# Recognition of an anti-sigma factor antagonist by a helical minibinder

Target, an anti-sigma factor antagonist from Saccharomonospora: MPELSHSDIPLHTQALDVRTQRRGQTVIVKVHGEIDLSTGGGLERELRQALAATQPPHPLVADLSEVSFIGSSGLAVLLEVSRIAEEKGTQLRVVSARRAVRRPVEAAGLQGALRLHPTLESALTDTV

Starting design, an 83-residue minibinder: SYRELLKLYFQIAYFVEEALRQPDVPEEARRELREVKEEAKRALAAGDLERMKELMRKLHKVFKKYGIDVEGFEKVFEDFEAQ

A model of the two together, with the target as the first chain:
């Protein structure tokens, strides 16, 4: 999932739609759109805000089930937030069954470090 | 930076695996590709950004040596070189 240069190709702005909700003590960040160089910073800010609102040991859930593309910058954001969550005594759980998200994680061999759940219910029922 | 290190690692791993999915890549090329990926894992673990940059260039050389064409790689490499 390589990122393309934005300087010579007009972006059809696919605004990253990020909605934060709670289910019980768990904060869920639902993301819709494409995660690329232009949207990765916004995603990082939203995830950090949600992590600050997360009360360890309850997880932060990033629901990417409506994400159609994630580039290397986006994967790096997820790993950085995952590390910060662990430092704070919790974890980041990521939801996606899409090949566009799963394949880059598998290619990188990071399935253990960036644990993907196929459904939101799977992410919510995993033990802390 | 650590973010740049991670970005390069994801790119290398992705393109190595896409090349390995092509049915006619010879075994000699497969060995070199797997070695690049294993070296990239070590560079990531060591936090060695300069080594990771060298591995991106090595991957480009391997693709040229064996005539391997992976969609999107040339653009990624051009962007990498422009930095």
């Amino acid at each position: 999932m390589p990122e393309l240069s934005h300087s010579d190709i007009p972006l059809h702005t696919q605004a990253l739609d990020v909605r934060t909700q709670r289910r019980g003590q768990t904060v869920i960040v639902k993301v819709h759109g494409e995660i690329d160089l232009s949207t990765g910073g916004g995603l990082e800010r939203e995830l950090r805000q949600a992590l600050a609102a997360t009360q360890p040991p309850h997880p932060l859930v990033a629901d990417l089930s409506e994400v159609s593309f994630i580039g290397s910058s986006g994967l790096a954001v997820l790993l950085e937030v995952s590390r910060i969550a662990e430092e704070k005594g919790t974890q980041l759980r990521v939801v996606s069954a899409r090949r566009a998200v799963r394949r880059p994680v598998e290619a990188a061999g990071l399935q253990g470090a960036l644990r993907l759940h196929p459904t939101l219910e799977s992410a919510l029922t995993d033990t802390v | 930076s650590y973010r740049e290190l991670l970005k390069l690692y994801f790119q290398i791993a992705y393109f190595v695996e896409e090349a390995l999915r092509q049915p006619d890549v010879p075994e000699e090329a497969r060995r070199e590709l797997r070695e690049v990926k294993e070296e990239a894992k070590r560079a990531l673990a060591a936090g060695d950004l300069e080594r990771m940059k060298e591995l991106m260039r090595k991957l480009h050389k391997v693709f040229k040596k064996y005539g391997i064409d992976v969609e999107g790689f040339e653009k990624v490499f051009e962007d990498f070189e422009a930095q």

The site lay mainly on the target's helices. Its nonpolar surface included L75, A76, V77, L79, P104, A107 and A108, with L37 and L110 contributed by loops. Around these lay S72 and S73, the acidic E44 and E80, and the basic R83, R99 and R103. The starting binder met this surface with helix 1, joined by K37 from helix 2.

All structures here were modeled, so every effect on binding is a prediction rather than a measurement. Each trial altered the incumbent, the best design up to that point, and was judged against it.

## Helix 4 and the polar contacts of helix 1

In trial 1, K75E was predicted to leave binding about the same. The binder's K75, on helix 4, had no persistent contact with the target. The glutamate lay near the target's D8, but this meeting of like charges apparently cost little so far from the main site. The starting design remained the incumbent.

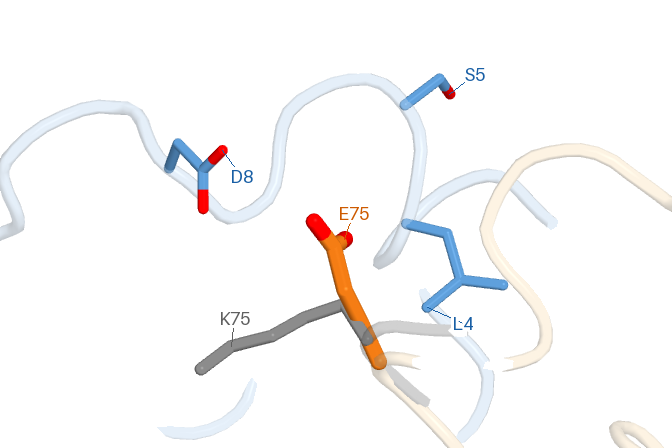
K75E beside the target's L4, S5 and D8, with the old side chain in gray, the new one in orange and target residues in blue. Here and below, any dashes link polar atoms that lie close in one sampled model; only those that persist from model to model count as bonds in the text.

The Y14F/E18A variant of trial 2 was a weaker predicted binder than the incumbent. On helix 1, Y14 had only grazed the target's R103 and A107, while E18 had formed a salt bridge with R103. The mutations removed a hydroxyl and a negative charge, and the variant could not be placed reliably on the target. Loss of the salt bridge was a plausible cause, although the two changes were not separated. Both were discarded.

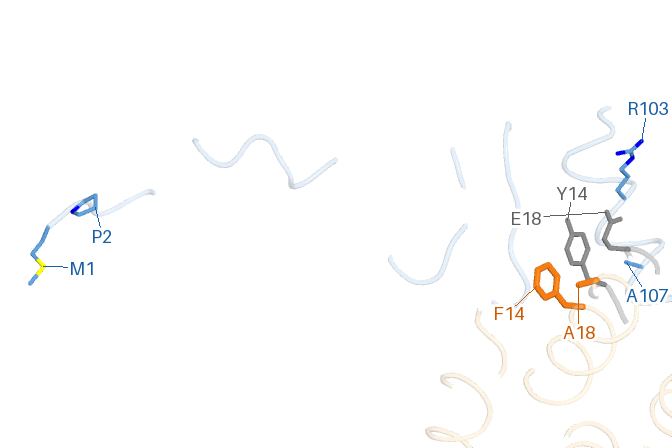
Y14F and E18A with the target's R103 and A107.

With Y14N alone, in trial 3, binding was expected to weaken. A short amide replaced the ring beside the target's R103 and A107, and no dependable binding geometry emerged. The tyrosine's slight contacts did not readily explain this, though asparagine's poor fit to helices may have contributed. Y14 stayed.

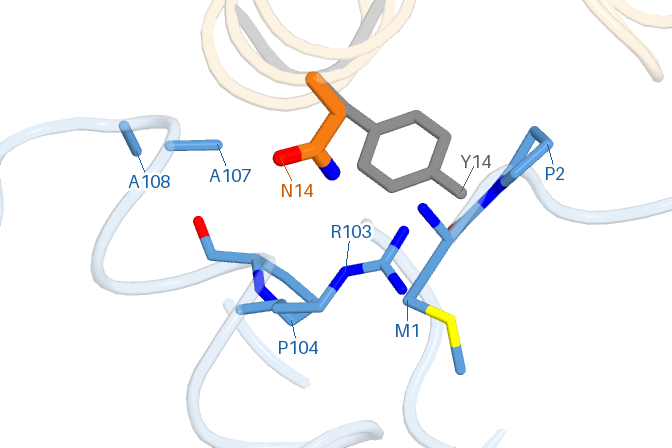
Y14N laid onto the earlier design's pose, near the target's R103, P104, A107 and A108.

Introduced in trial 4, Y2E impaired predicted binding. Near the start of helix 1, Y2 had both packed against and hydrogen-bonded to the target's R83. Glutamate might in principle have paired with that arginine, yet the modeled complex became uncertain. The broad aromatic face may have been worth more here than a complementary charge, and tyrosine was retained.

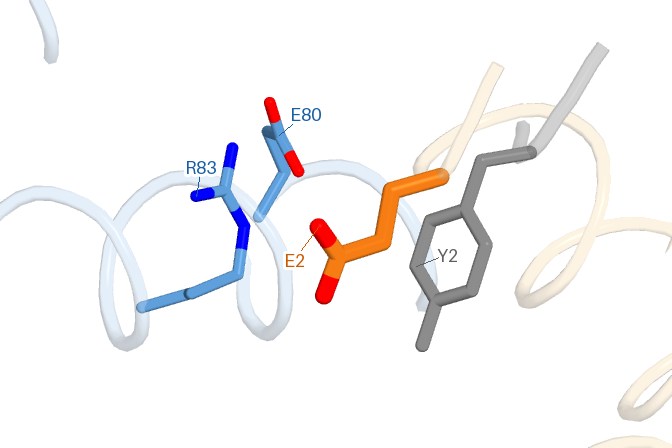
Y2E with the target's E80 and R83.

The K7N variant of trial 5 was about equal to the incumbent in predicted binding. K7, on helix 1, had brushed the target's L37, S72 and S73. Asparagine made hydrogen bonds to S72 and the backbone of S73, and the binder's F10 gained packing against the target's A76. New hydrogen bonds often merely replace those made with water, which may be why these brought no clear gain. The mutation was not adopted.

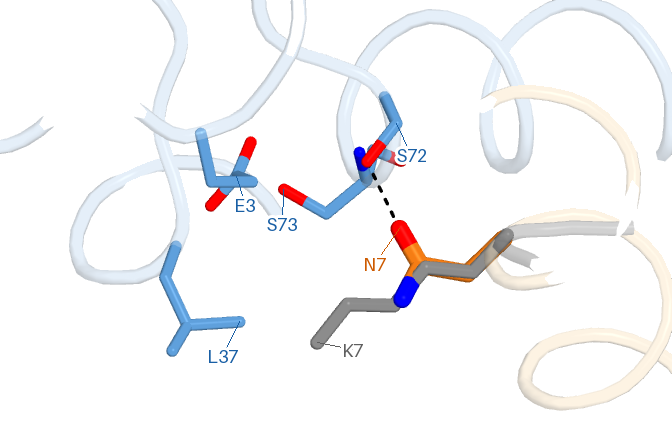
K7N with the target's L37, S72 and S73.

## The nonpolar surface and its borders

When L6R and D79E were combined in trial 6, binding was predicted to weaken. The binder's L6, on helix 1, had rested against the target's L79, whereas D79 on helix 4 had made no lasting contact. The variant had no well-defined bound position. Pressing a charged arginine against a leucine seemed the likelier problem, but neither mutation was tested alone and neither was kept.

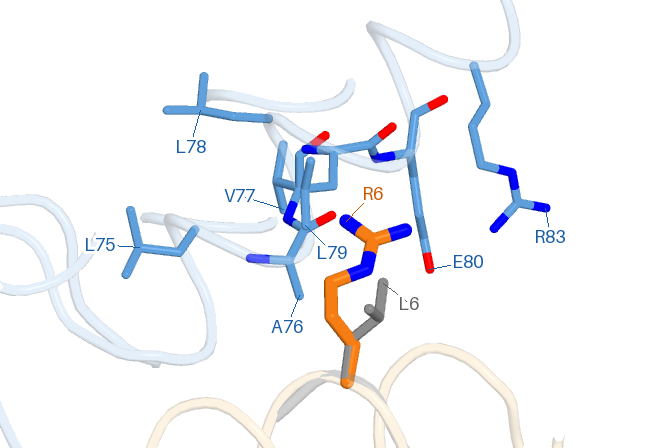
L6R laid onto the earlier design's pose, near the target's L75, A76, L79, E80 and R83.

In trial 7, K37E reduced predicted binding. K37 had reached from helix 2 to hydrogen-bond with the backbone of the target's A107. Lysine can donate a hydrogen bond to a backbone carbonyl, whereas a carboxylate cannot and tends to be repelled by it. That mismatch may explain why the variant found no convincing placement. The lysine stayed.

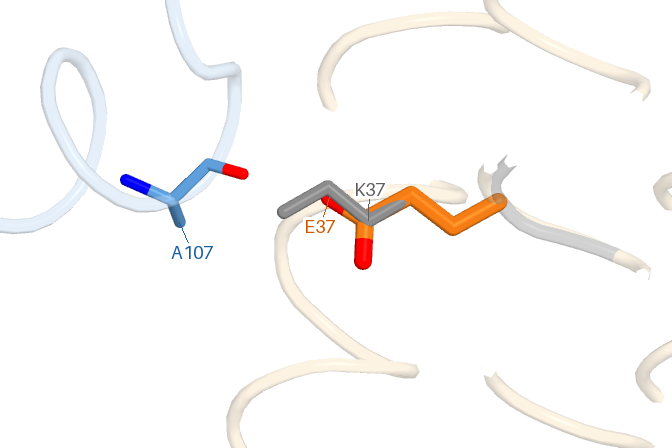
K37E laid onto the earlier design's pose, beside the target's A107.

The A13V variant of trial 8 was also computed to be a weaker binder than the incumbent. A13, midway along helix 1, had packed against the target's A108, and with valine the arrangement of the partners became doubtful. Two facing alanines let helices approach closely, so a branched side chain probably demanded more room than was available. Alanine was retained.

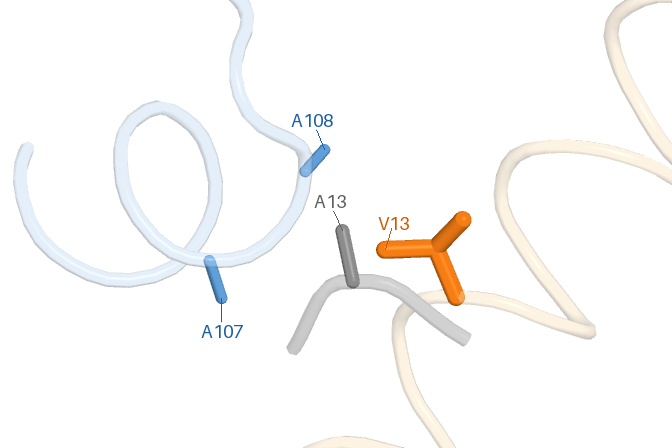
A13V facing the target's A107 and A108.

With R3N, in trial 9, binding was expected to decline. R3, on helix 1, had formed salt bridges with the target's E44 and E80 and lain against A76. Asparagine offered neither the charge nor the reach, and no trustworthy complex was obtained. The trial could not distinguish those losses from an effect on the helix itself. The mutation was dropped.

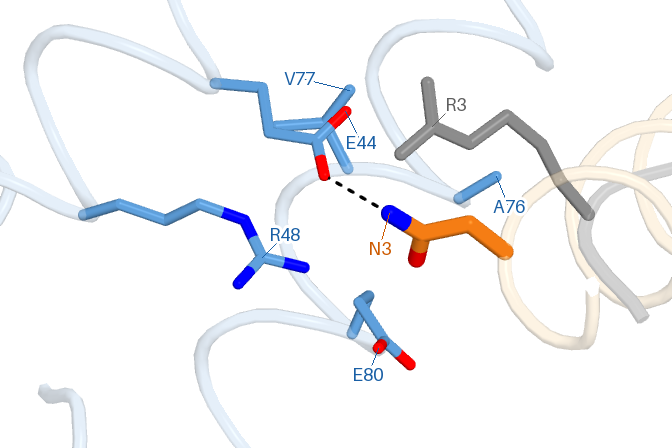
R3N with the target's E44, A76 and E80.

Introduced together in trial 10, E17M and K75E impaired predicted binding. E17 on helix 1 had packed against the target's A107, while K75 had no stable contact, and the variant's position on the target was unresolved. Because K75E alone had been neutral, suspicion fell on E17M. Methionine can also pack against alanine, so the contacts left the loss unexplained. The starting design was still the incumbent.

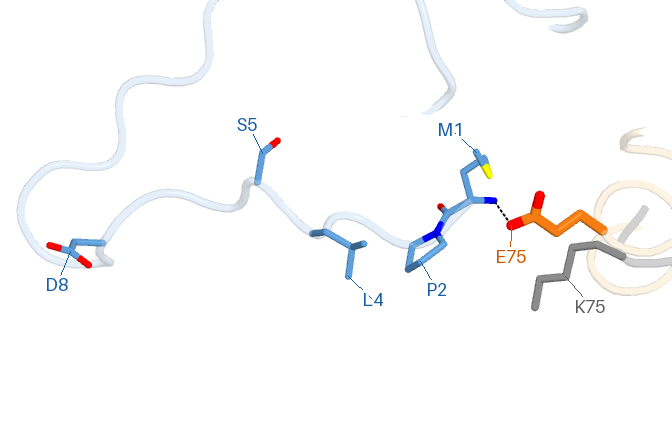
K75E, one of this trial's two mutations, near the target's L4, S5 and D8.

## Helix 1 opposite the target's S72 and A108

The K7A/F63Y variant of trial 11 was predicted to be a far stronger binder than the incumbent. Where lysine had skimmed the surface, A7 packed against the target's S72. The binder's R3 gained packing against V77 of the target, while F10 lost its contact with S72. Position 63, on helix 3, made no steady target contact as either phenylalanine or tyrosine.

A small, helix-favoring alanine may have let helix 1 seat better, but Y63 could have acted through the binder's fold, so the credit could not be divided. Both mutations were carried into the new incumbent.

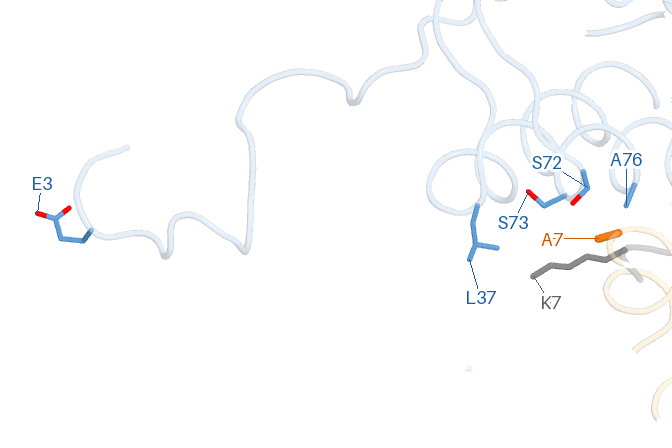
K7A with the target's L37, S72, S73 and A76.

When Y9W was added in trial 12, predicted binding improved. In the incumbent, Y9 on helix 1 had packed against the target's A108 and L110 and hydrogen-bonded to the A108 backbone. Tryptophan kept only the A108 packing in this model.

Elsewhere, the binder's F10, A13 and R21 gained packing against the target's S72, A107 and R103, respectively, while R3, L6 and F10 lost it against V77, A76 and L79. The larger ring may have settled the helix in a better position, since its own contacts did not account for the gain. This variant became the incumbent.

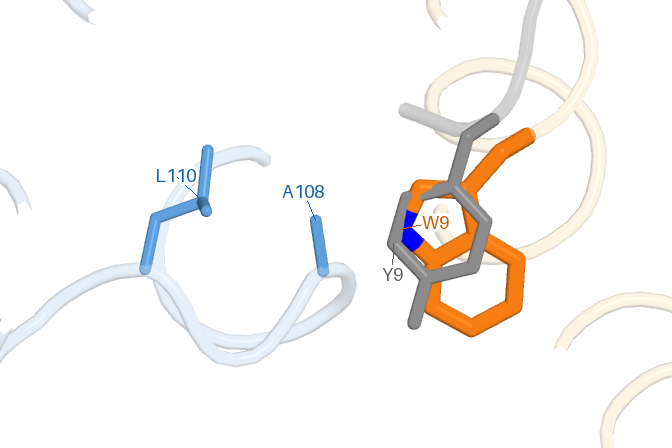
Y9W with the target's A108 and L110.

In trial 13, A7I together with E18Q greatly impaired predicted binding. A7 touched the target's S72 only lightly in the incumbent, and isoleucine packed against both S72 and S73. Neutral Q18 lost the salt bridge to R103 and formed no steady contact in its place.

The binder's A13 lost its packing against the target's A107, and Y14 and R21 lost theirs against R103. A new salt bridge from R3 to the target's E80, and contacts from Y14 and F15 to its M1 and P2, did not compensate. Added bulk may have levered the helix away, or the lost charge may have released it. Neither mutation was kept.

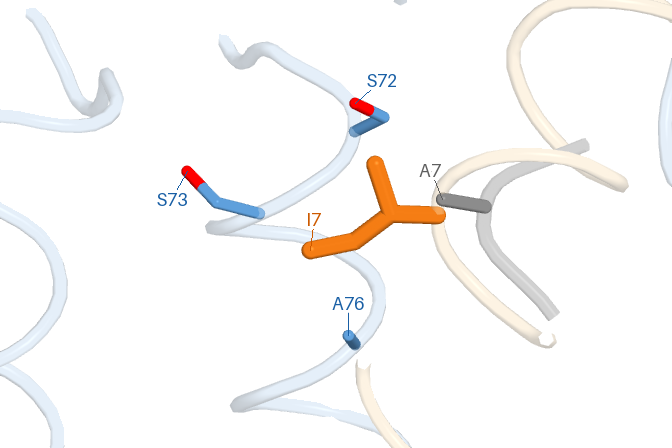
A7I with the target's S72, S73 and A76.

The W9L variant of trial 14 was a weaker predicted binder than the incumbent. Leucine still packed against the target's A108. The binder's R3 gained packing against V77 and a salt bridge to E80, and L6 reached A76, but F10 lost S72. Taken with trial 12, this suggested that position 9 benefited from a broad aromatic ring and that nonpolar character alone was not enough. W9 stayed.

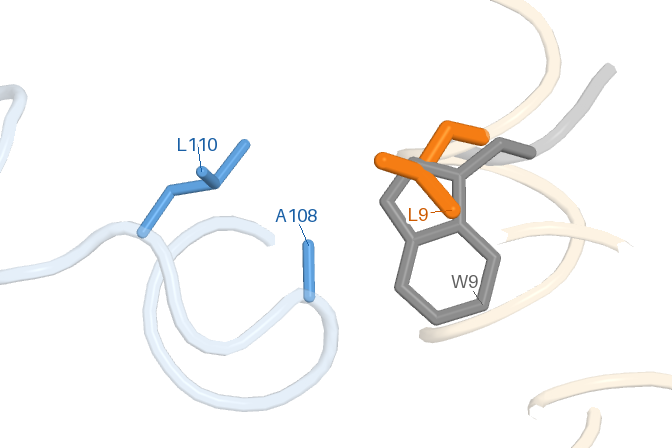
W9L with the target's A108 and L110.

With R3Q, in trial 15, binding was expected to stay about the same. Here R3 had a salt bridge only to the target's E44. Glutamine made no persistent contact, and the binder's L6 lost its packing against L79. The contrast with R3N could have reflected glutamine's greater length and better helix compatibility, or an incumbent that now relied less on this position. Arginine was retained.

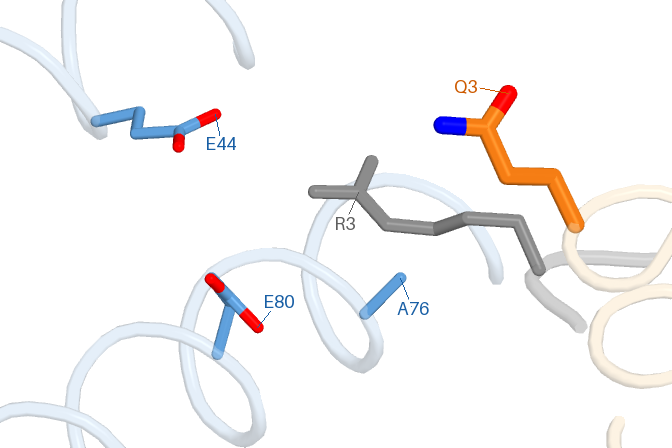
R3Q with the target's E44, A76 and E80.

Introduced in trial 16, F10I improved predicted binding. F10, at the center of the helix 1 interface, had packed against the target's S72, L75, A76, A108 and L110. Isoleucine kept S72, L75 and L110. Meanwhile, the binder's R3 gained packing against V77 and a salt bridge to E80, and L6 regained A76. The more compact side chain plausibly let the start of the helix lie closer to the target. This variant became the incumbent.

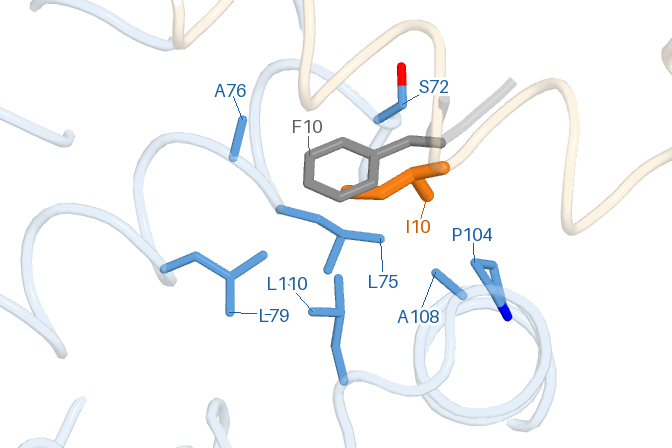
F10I among the target's S72, L75, A76, A108 and L110.

## The assembled interface

The best design overall carried K7A, Y9W, F10I and F63Y: SYRELLALWIQIAYFVEEALRQPDVPEEARRELREVKEEAKRALAAGDLERMKELMRKLHKVYKKYGIDVEGFEKVFEDFEAQ

It was predicted to bind far better than the starting design, with a confidently modeled interface. In that model, W9 hydrogen-bonded to the backbone of the target's A108, Q11 and the backbone of A7 hydrogen-bonded to S72, and Y14 packed against R103 and P104.

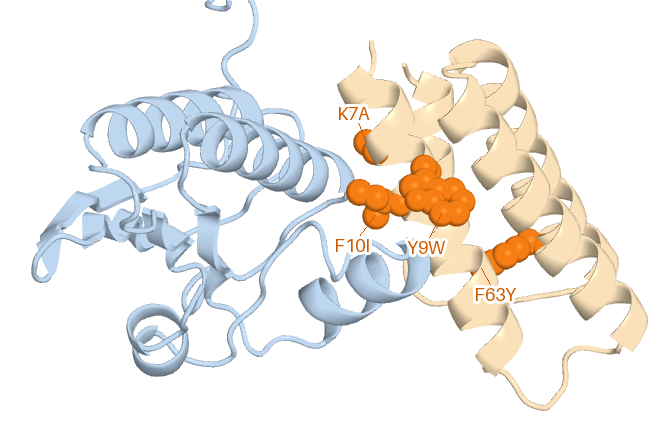
The whole final complex, with the target in pale blue, the binder in pale orange and the side chains that differ from the start as orange spheres.

## What this target wants from a binder

The predictions favored a helix fitted closely to the target's nonpolar surface. Leucine at binder position 6 covered the target's A76 and L79, isoleucine at 10 met L75 and L110, and tryptophan at 9 lay against A108. Alanine suited position 13, opposite A107 and A108, and position 7, opposite S72, although A7 was only assessed together with Y63.

At the borders, the predictions favored keeping the binder's K37 as a donor to the target's A107 backbone, E17 against A107, and Y14 and E18 beside R103. Position 3, facing E44 and E80, accepted arginine or, in a later design, glutamine.

The models argued against valine at 13, leucine at 9, asparagine at 3 or 14, and glutamate at 2 or 37. With less certainty, because the mutations came in pairs, they also disfavored a charge at 6, a bulky branched residue at 7, methionine at 17 and loss of the acid at 18. Added contacts alone did not ensure better predicted binding, and the fit of the whole helix appeared to matter more.